Scientist: How does this 76-residue minibinder sit on its target, a DUF2538 family protein from an unclassified Paenibacillus?

Target: MYFYNEYHQFNFHVMLEKYPIAQQNAEYRVACYIVAHPEIYEKATRKSWENIFDEWMDTEDFSRGIQLLIDLGLHLYGGGFHRFDLLYGIETWDIGNYSVFKQACEIRKSFA

Starting design: SMSTLELLQYVEALAVRRIAEVKEEIRELEESGAAETEEGAERYDYYRRKLPQLRALLKKVREDIEEARAKEAAAQ

Colleague: Two binder helices share the interface. On helix 1, Leu7, Leu8, Tyr10, Val11 and Leu14 cover a largely hydrophobic target surface formed by Leu86, Ile90, Phe101, Lys102 and Cys105. Helix 2 lies against target Ile90, Glu91, Ile95 and Tyr98. Salt bridges join binder Arg18 to target Glu91, and binder Asp64 and Glu67 to target Lys102. All structures and outcomes here are computed predictions, with no binding measurements behind them.

Scientist: Taking that as the parent sequence, what does R18K+L54V+D64S do?

Colleague: It is strongly disfavored by the calculation. In the parent, binder Arg18 pairs with target Glu91, Leu54 rests on target Ile90 and Glu91, and Asp64 bonds to target Tyr98 and Lys102. The variant has no reliable placement. Shorter side chains may fail to reach these partners, but no single swap can be blamed.

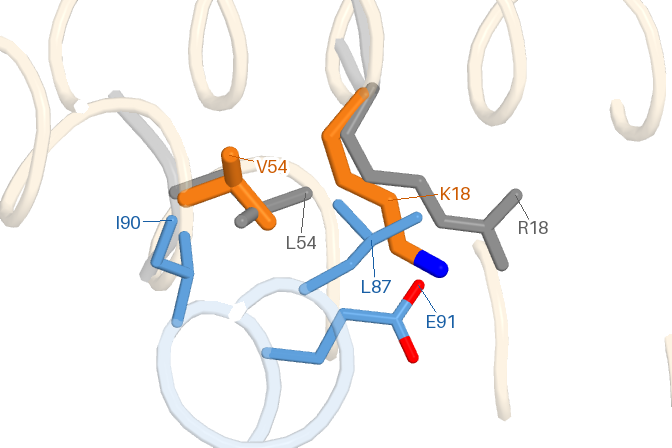
R18K+L54V is overlaid on the parent pose near target Leu87, Ile90 and Glu91, with old side chains gray, new ones orange and target residues blue. Dashes in these pictures mark polar contacts in a single prediction; only those that persist from model to model count as bonds in the text.

Scientist: What about L14E+Y46W?

Colleague: That is a much poorer predicted binder, with no dependable pose. Binder Leu14 normally covers target Leu86 and Ile90, where burying a charged glutamate is probably costly. Tryptophan also removes the hydroxyl of binder Tyr46, which hydrogen-bonds to target Glu91.

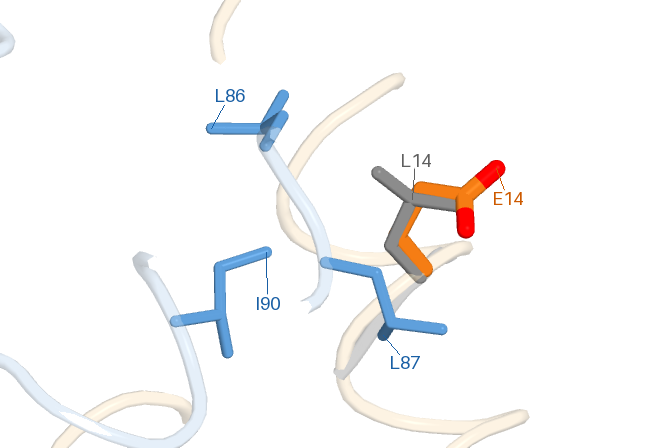
L14E is superimposed on the parent pose beside target Leu86, Leu87 and Ile90.

Scientist: And L57K+E67I?

Colleague: The calculation disfavors it, and its placement is uncertain. Lysine brings a charge where binder Leu57 meets target Ile90 and Tyr98, while isoleucine cannot keep Glu67's salt bridge to target Lys102. Either could contribute.

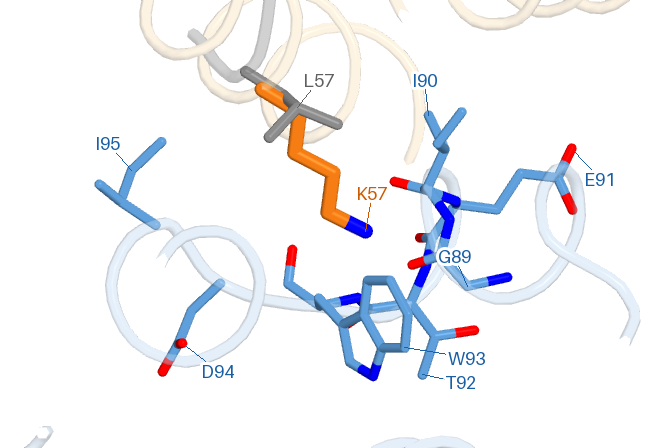
L57K is laid onto the parent pose along the target stretch from Gly89 to Ile95.

Scientist: How does A15S+A56R fare?

Colleague: It is favored and becomes the parent sequence. Before and after, binder position 15 only grazes target Ile90, and position 56 target Ile95, so their contacts don't explain the gain. Elsewhere, binder Met2 and Ser3 acquire backbone hydrogen bonds to target Lys109, which may help.

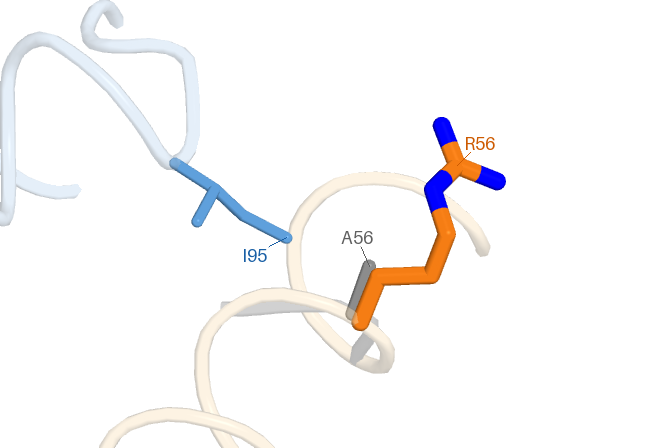
A56R is shown beside target Ile95.

Scientist: What happens with R17N+Y46R+K60L?

Colleague: Predicted binding is far poorer, and no clear pose emerges. In this parent, binder Arg17 has no stable contact and Tyr46 only brushes target Glu91, but Lys60 lies against target Ile95 and Tyr98. Branched leucine may fit there less well than flexible lysine, though that swap isn't isolated.

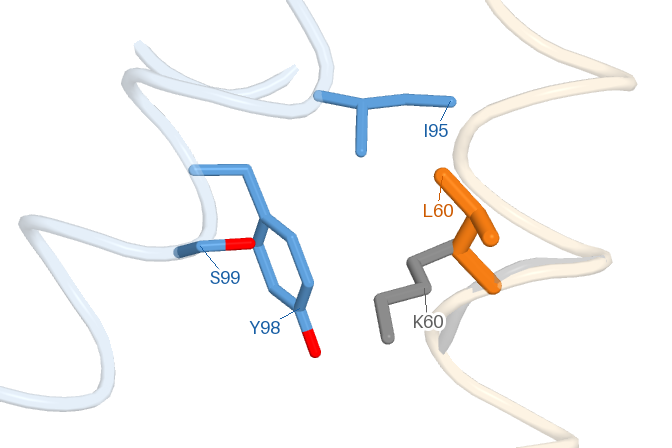
K60L is overlaid on the parent pose near target Ile95, Tyr98 and Ser99.

Scientist: What does K50A+Q53N+L54M give?

Colleague: A better predicted binder, and all three helix 2 swaps carry forward. Binder Ala50 gives up lysine's hydrogen bond to the backbone of target Glu91. However, where Gln53 had no lasting contact, Asn53 bonds to the target backbone at Glu91 and Trp93, so the shorter amide seems well placed. Met54 touches target Ile90 and Glu91, whereas this parent's leucine reaches only Ile90. Binder Leu14 and Tyr46 also gain packing against target Leu87 and Glu91, respectively. The credit belongs to the set.

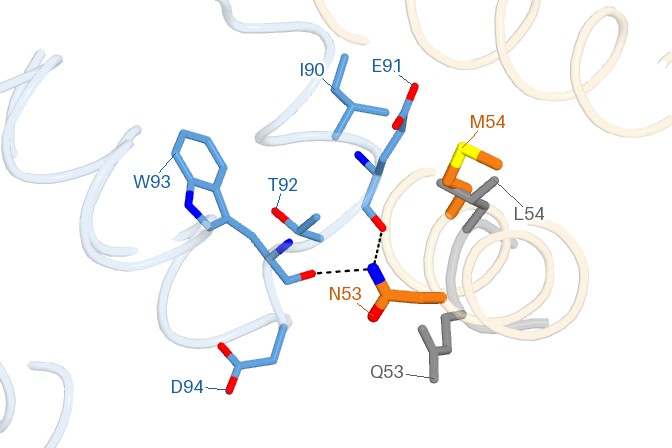
Q53N+L54M is shown with target Ile90, Glu91, Thr92, Trp93 and Asp94.

Scientist: And S3T+I65V?

Colleague: The calculation is essentially indifferent, so the parent sequence stays. Binder position 3 skims target Lys109 either way, and position 65 has no regular partner. Binder Leu7 and Val11 lose packing on target Phe101 and Ile90, respectively, without evident cost.

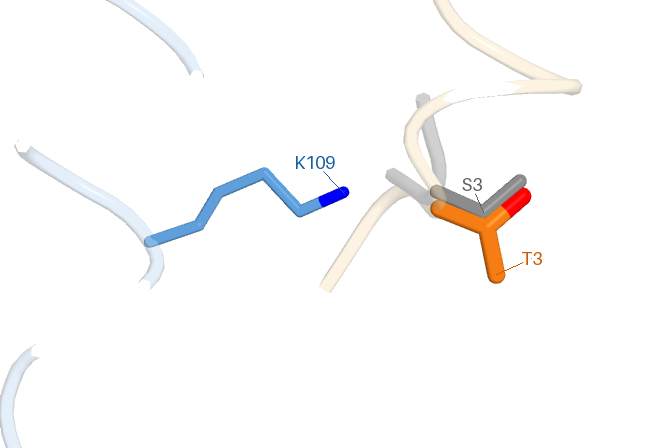
S3T is shown near target Lys109.

Scientist: How about T4S+E6Q+M54L?

Colleague: This variant is disfavored. Binder Ser4 keeps threonine's hydrogen bond to target Lys109, position 6 stays unengaged, and Leu54 still meets target Ile90 and Glu91. Elsewhere, binder Val11 loses its packing on Ile90, and Arg18 on Glu91. Methionine may seat the helices better, but the other swaps cloud that inference.

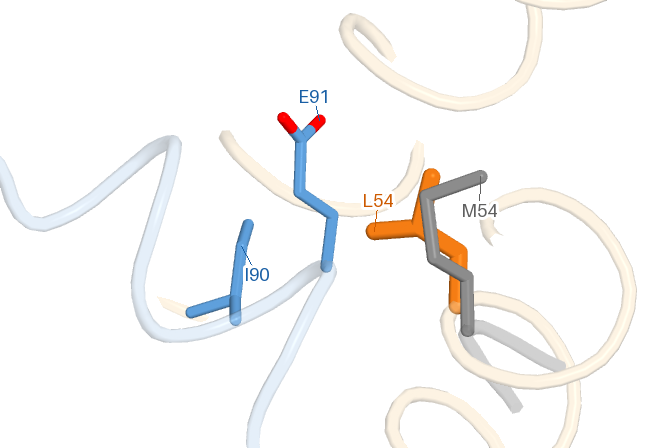
M54L is shown against target Ile90 and Glu91.

Scientist: What comes of A35S+K59P?

Colleague: The calculation favors it, making it the new parent sequence. Neither binder position, 35 in a loop or 59 in helix 2, steadily touches the target before or after. Yet binder Ala50 now rests on target Glu91, Asn53 adds a hydrogen bond to the Ile90 backbone, and Leu57 reaches Ile95, while Val11 leaves Ile90. Proline usually strains a helix and might reshape this one, but that is conjecture.

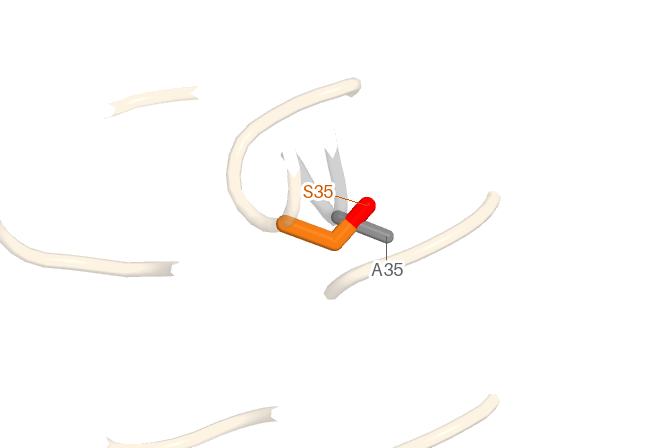
A35S is shown with no target residue close enough to draw.

Scientist: What about L8A+A50L+V61W?

Colleague: It is a far poorer predicted binder and cannot be placed reliably. In the parent, binder Leu8 contacts target Lys102, Ala50 target Glu91, and Val61 target Tyr98. Alanine may leave a gap at the first site, while leucine and tryptophan may crowd the others.

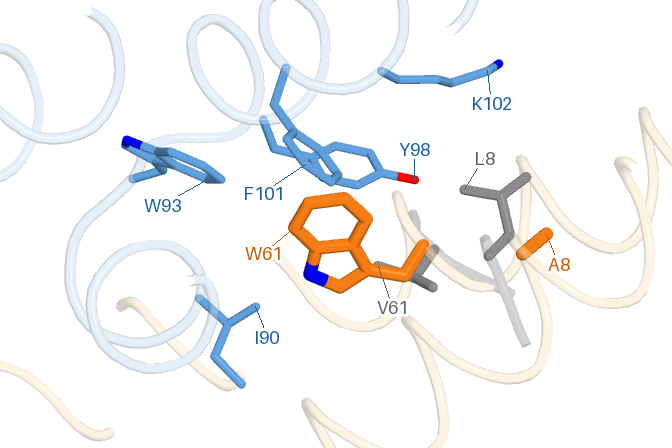
L8A+V61W is superimposed on the parent pose near target Trp93, Tyr98, Phe101 and Lys102.

Scientist: And S1N+V11A?

Colleague: It is disfavored by the calculation. Binder Val11 leans on target Phe101, whereas Ala11 merely brushes target Leu86 and Ile90, suggesting it is too small to fill the space. Binder Leu8 also parts from target Lys102, and position 1 loses its faint touch on target Lys109.

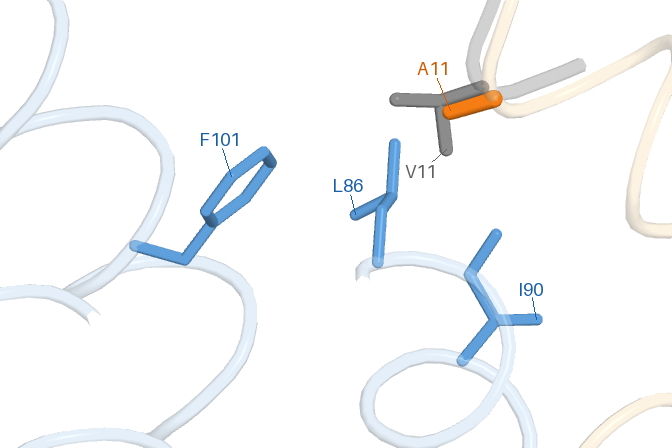
V11A is shown among target Leu86, Ile90 and Phe101.

Scientist: Where does M54L+K60L+D64V land?

Colleague: It is heavily disfavored, with no trustworthy pose. Valine can make neither binder Asp64's hydrogen bond to target Tyr98 nor its salt bridge to target Lys102. The packing of binder Met54 and Lys60 may suffer too. Both leucine swaps appear in earlier disfavored variants, though never alone.

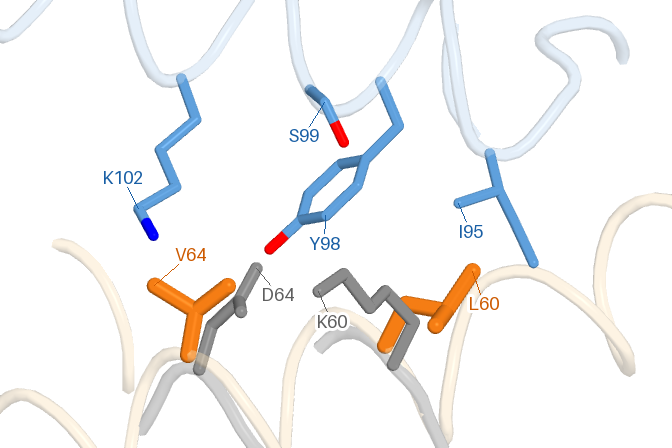
K60L+D64V is laid onto the parent pose beside target Ile95, Tyr98 and Lys102.

Scientist: What does R18K+N53Y do?

Colleague: It yields a much poorer predicted binder that sits differently. Binder Lys18 now touches target Asp54, and binder Tyr53 target Met57. Gone are Arg18's salt bridge to target Glu91 and Asn53's bonds to the target backbone. A bulky ring probably cannot stand in for that small amide, and lysine lacks arginine's broad hydrogen-bonding tip.

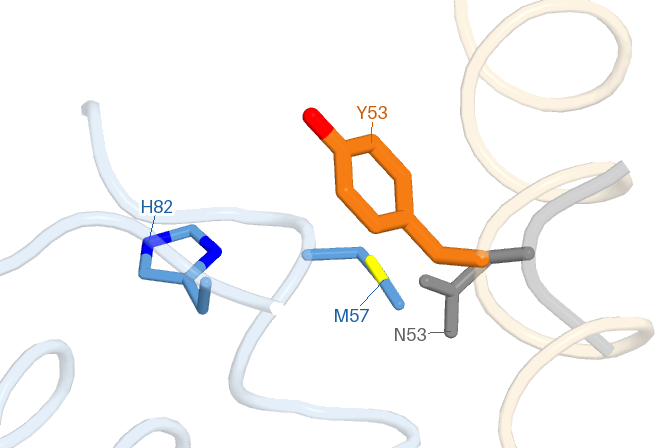
N53Y is shown near target Met57 and His82, with the parent binder laid onto the variant's pose.

Scientist: How does L7F+L8F compare?

Colleague: It is a poorer predicted binder. Binder Phe7 keeps target Phe101 but loses Cys105, while Phe8 still meets target Lys102. Target Lys109 trades a hydrogen bond with binder Met2 for one with Thr4. Binder Val11 and Met54 lose target Phe101 and Ile90, respectively, and binder Lys60 approaches the like-charged Lys102. The larger rings may be shifting the helices.

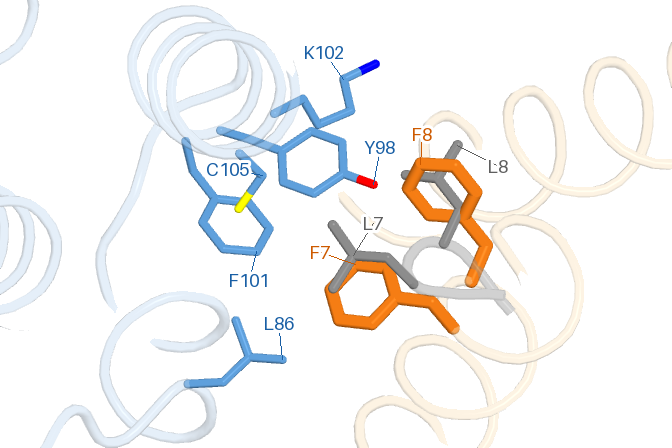
L7F+L8F is shown with target Phe101, Lys102 and Cys105.

Scientist: And L7E+V11T+L14I?

Colleague: The calculation strongly disfavors it. Binder Glu7 forms a salt bridge to target Lys109 but abandons leucine's packing on Phe101 and Cys105. Thr11 also loses target Phe101. Ile14 keeps leucine's partners, while binder Arg18 loses packing on target Glu91. The new charge pair apparently cannot make up for the lost hydrophobic contact.

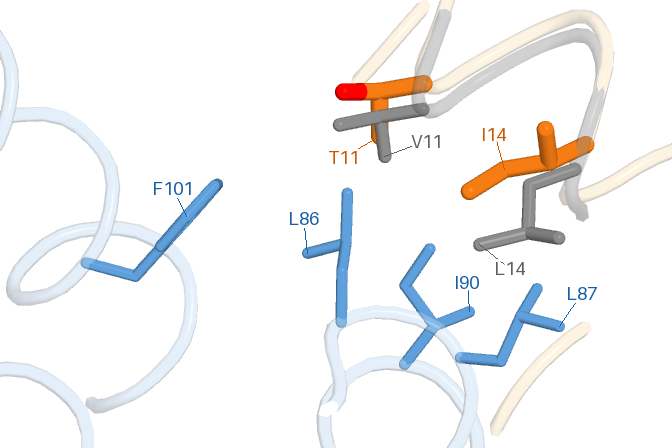
V11T+L14I is shown beside target Leu86, Leu87, Ile90 and Phe101.

Scientist: What about R18F+M54H+D64Y?

Colleague: Predicted binding is much poorer, and the pose is unresolved. Aromatic rings replace binder Arg18 and Asp64, removing the charges that pair with target Glu91 and Lys102. Histidine is also stiffer and more polar than the methionine lying on target Ile90. Any of these could matter.

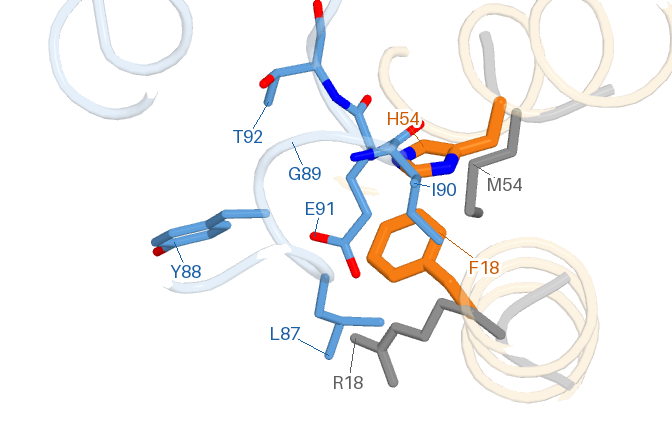
R18F+M54H is overlaid on the parent pose near target Leu87, Ile90 and Glu91.

Scientist: How does L7M+A50R fare?

Colleague: It is disfavored. Binder Met7 retains target Phe101 and Cys105, but Arg50 only skims target Glu91 and Thr92, forming no salt bridge where alanine had nestled against Glu91. Binder Tyr46 loses its packing on Glu91, and Asn53 its bond to the target Ile90 backbone, perhaps through crowding. Binder Val11 regains Ile90 and Glu67 pairs with target Lys102, apparently without compensating.

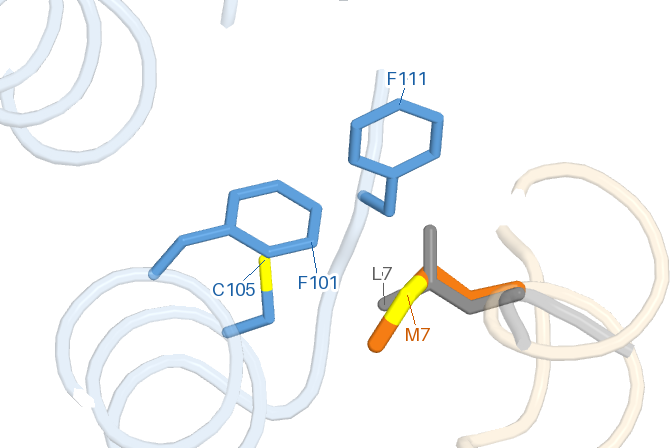
L7M is shown with target Phe101, Cys105 and Phe111.

Scientist: Which design comes out best overall?

Colleague: The one carrying A15S+A35S+K50A+Q53N+L54M+A56R+K59P. It is a far better predicted binder than the start, with a confidently modelled interface.

Final design: SMSTLELLQYVEALSVRRIAEVKEEIRELEESGASETEEGAERYDYYRRALPNMRRLLPKVREDIEEARAKEAAAQ

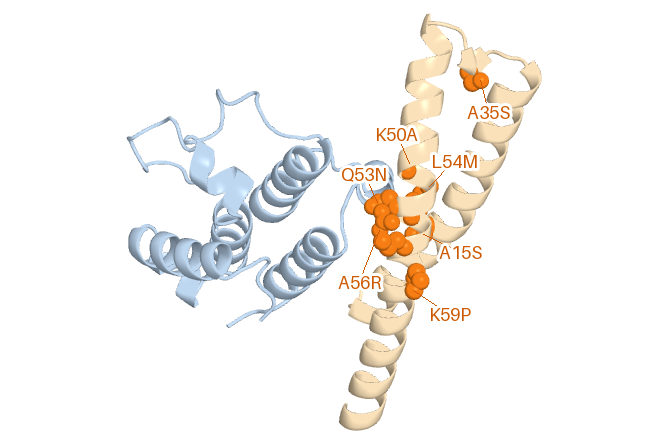
The final complex is shown with the target pale blue, the binder pale orange and side chains that differ from the start as orange spheres.

Scientist: So what does this target want from a binder?

Colleague: The predictions favor medium-sized hydrophobic side chains on both helices. Binder Leu7, Val11 and Leu14, together with Tyr10, cover target Leu86, Leu87, Ile90, Phe101 and Cys105, and Leu8 lies along target Lys102. Binder Met54, Leu57, Val61 and the long side chain of Lys60 cover target Ile90, Ile95 and Tyr98.

Around that core, they favor matched polar groups: binder Arg18 and Tyr46 for target Glu91, binder Asp64 for target Tyr98 and Lys102, and the short amide of binder Asn53 for the target backbone at Ile90, Glu91 and Trp93, with a small alanine nearby at binder position 50.

Variants are disfavored when they put charge at binder position 7, 14 or 57, shrink 8 or 11, add large rings at 7, 8, 53 or 61, enlarge Ala50, or replace Arg18, Lys60 or Asp64. Because the swaps come in groups, each single-position preference remains an inference from the predictions.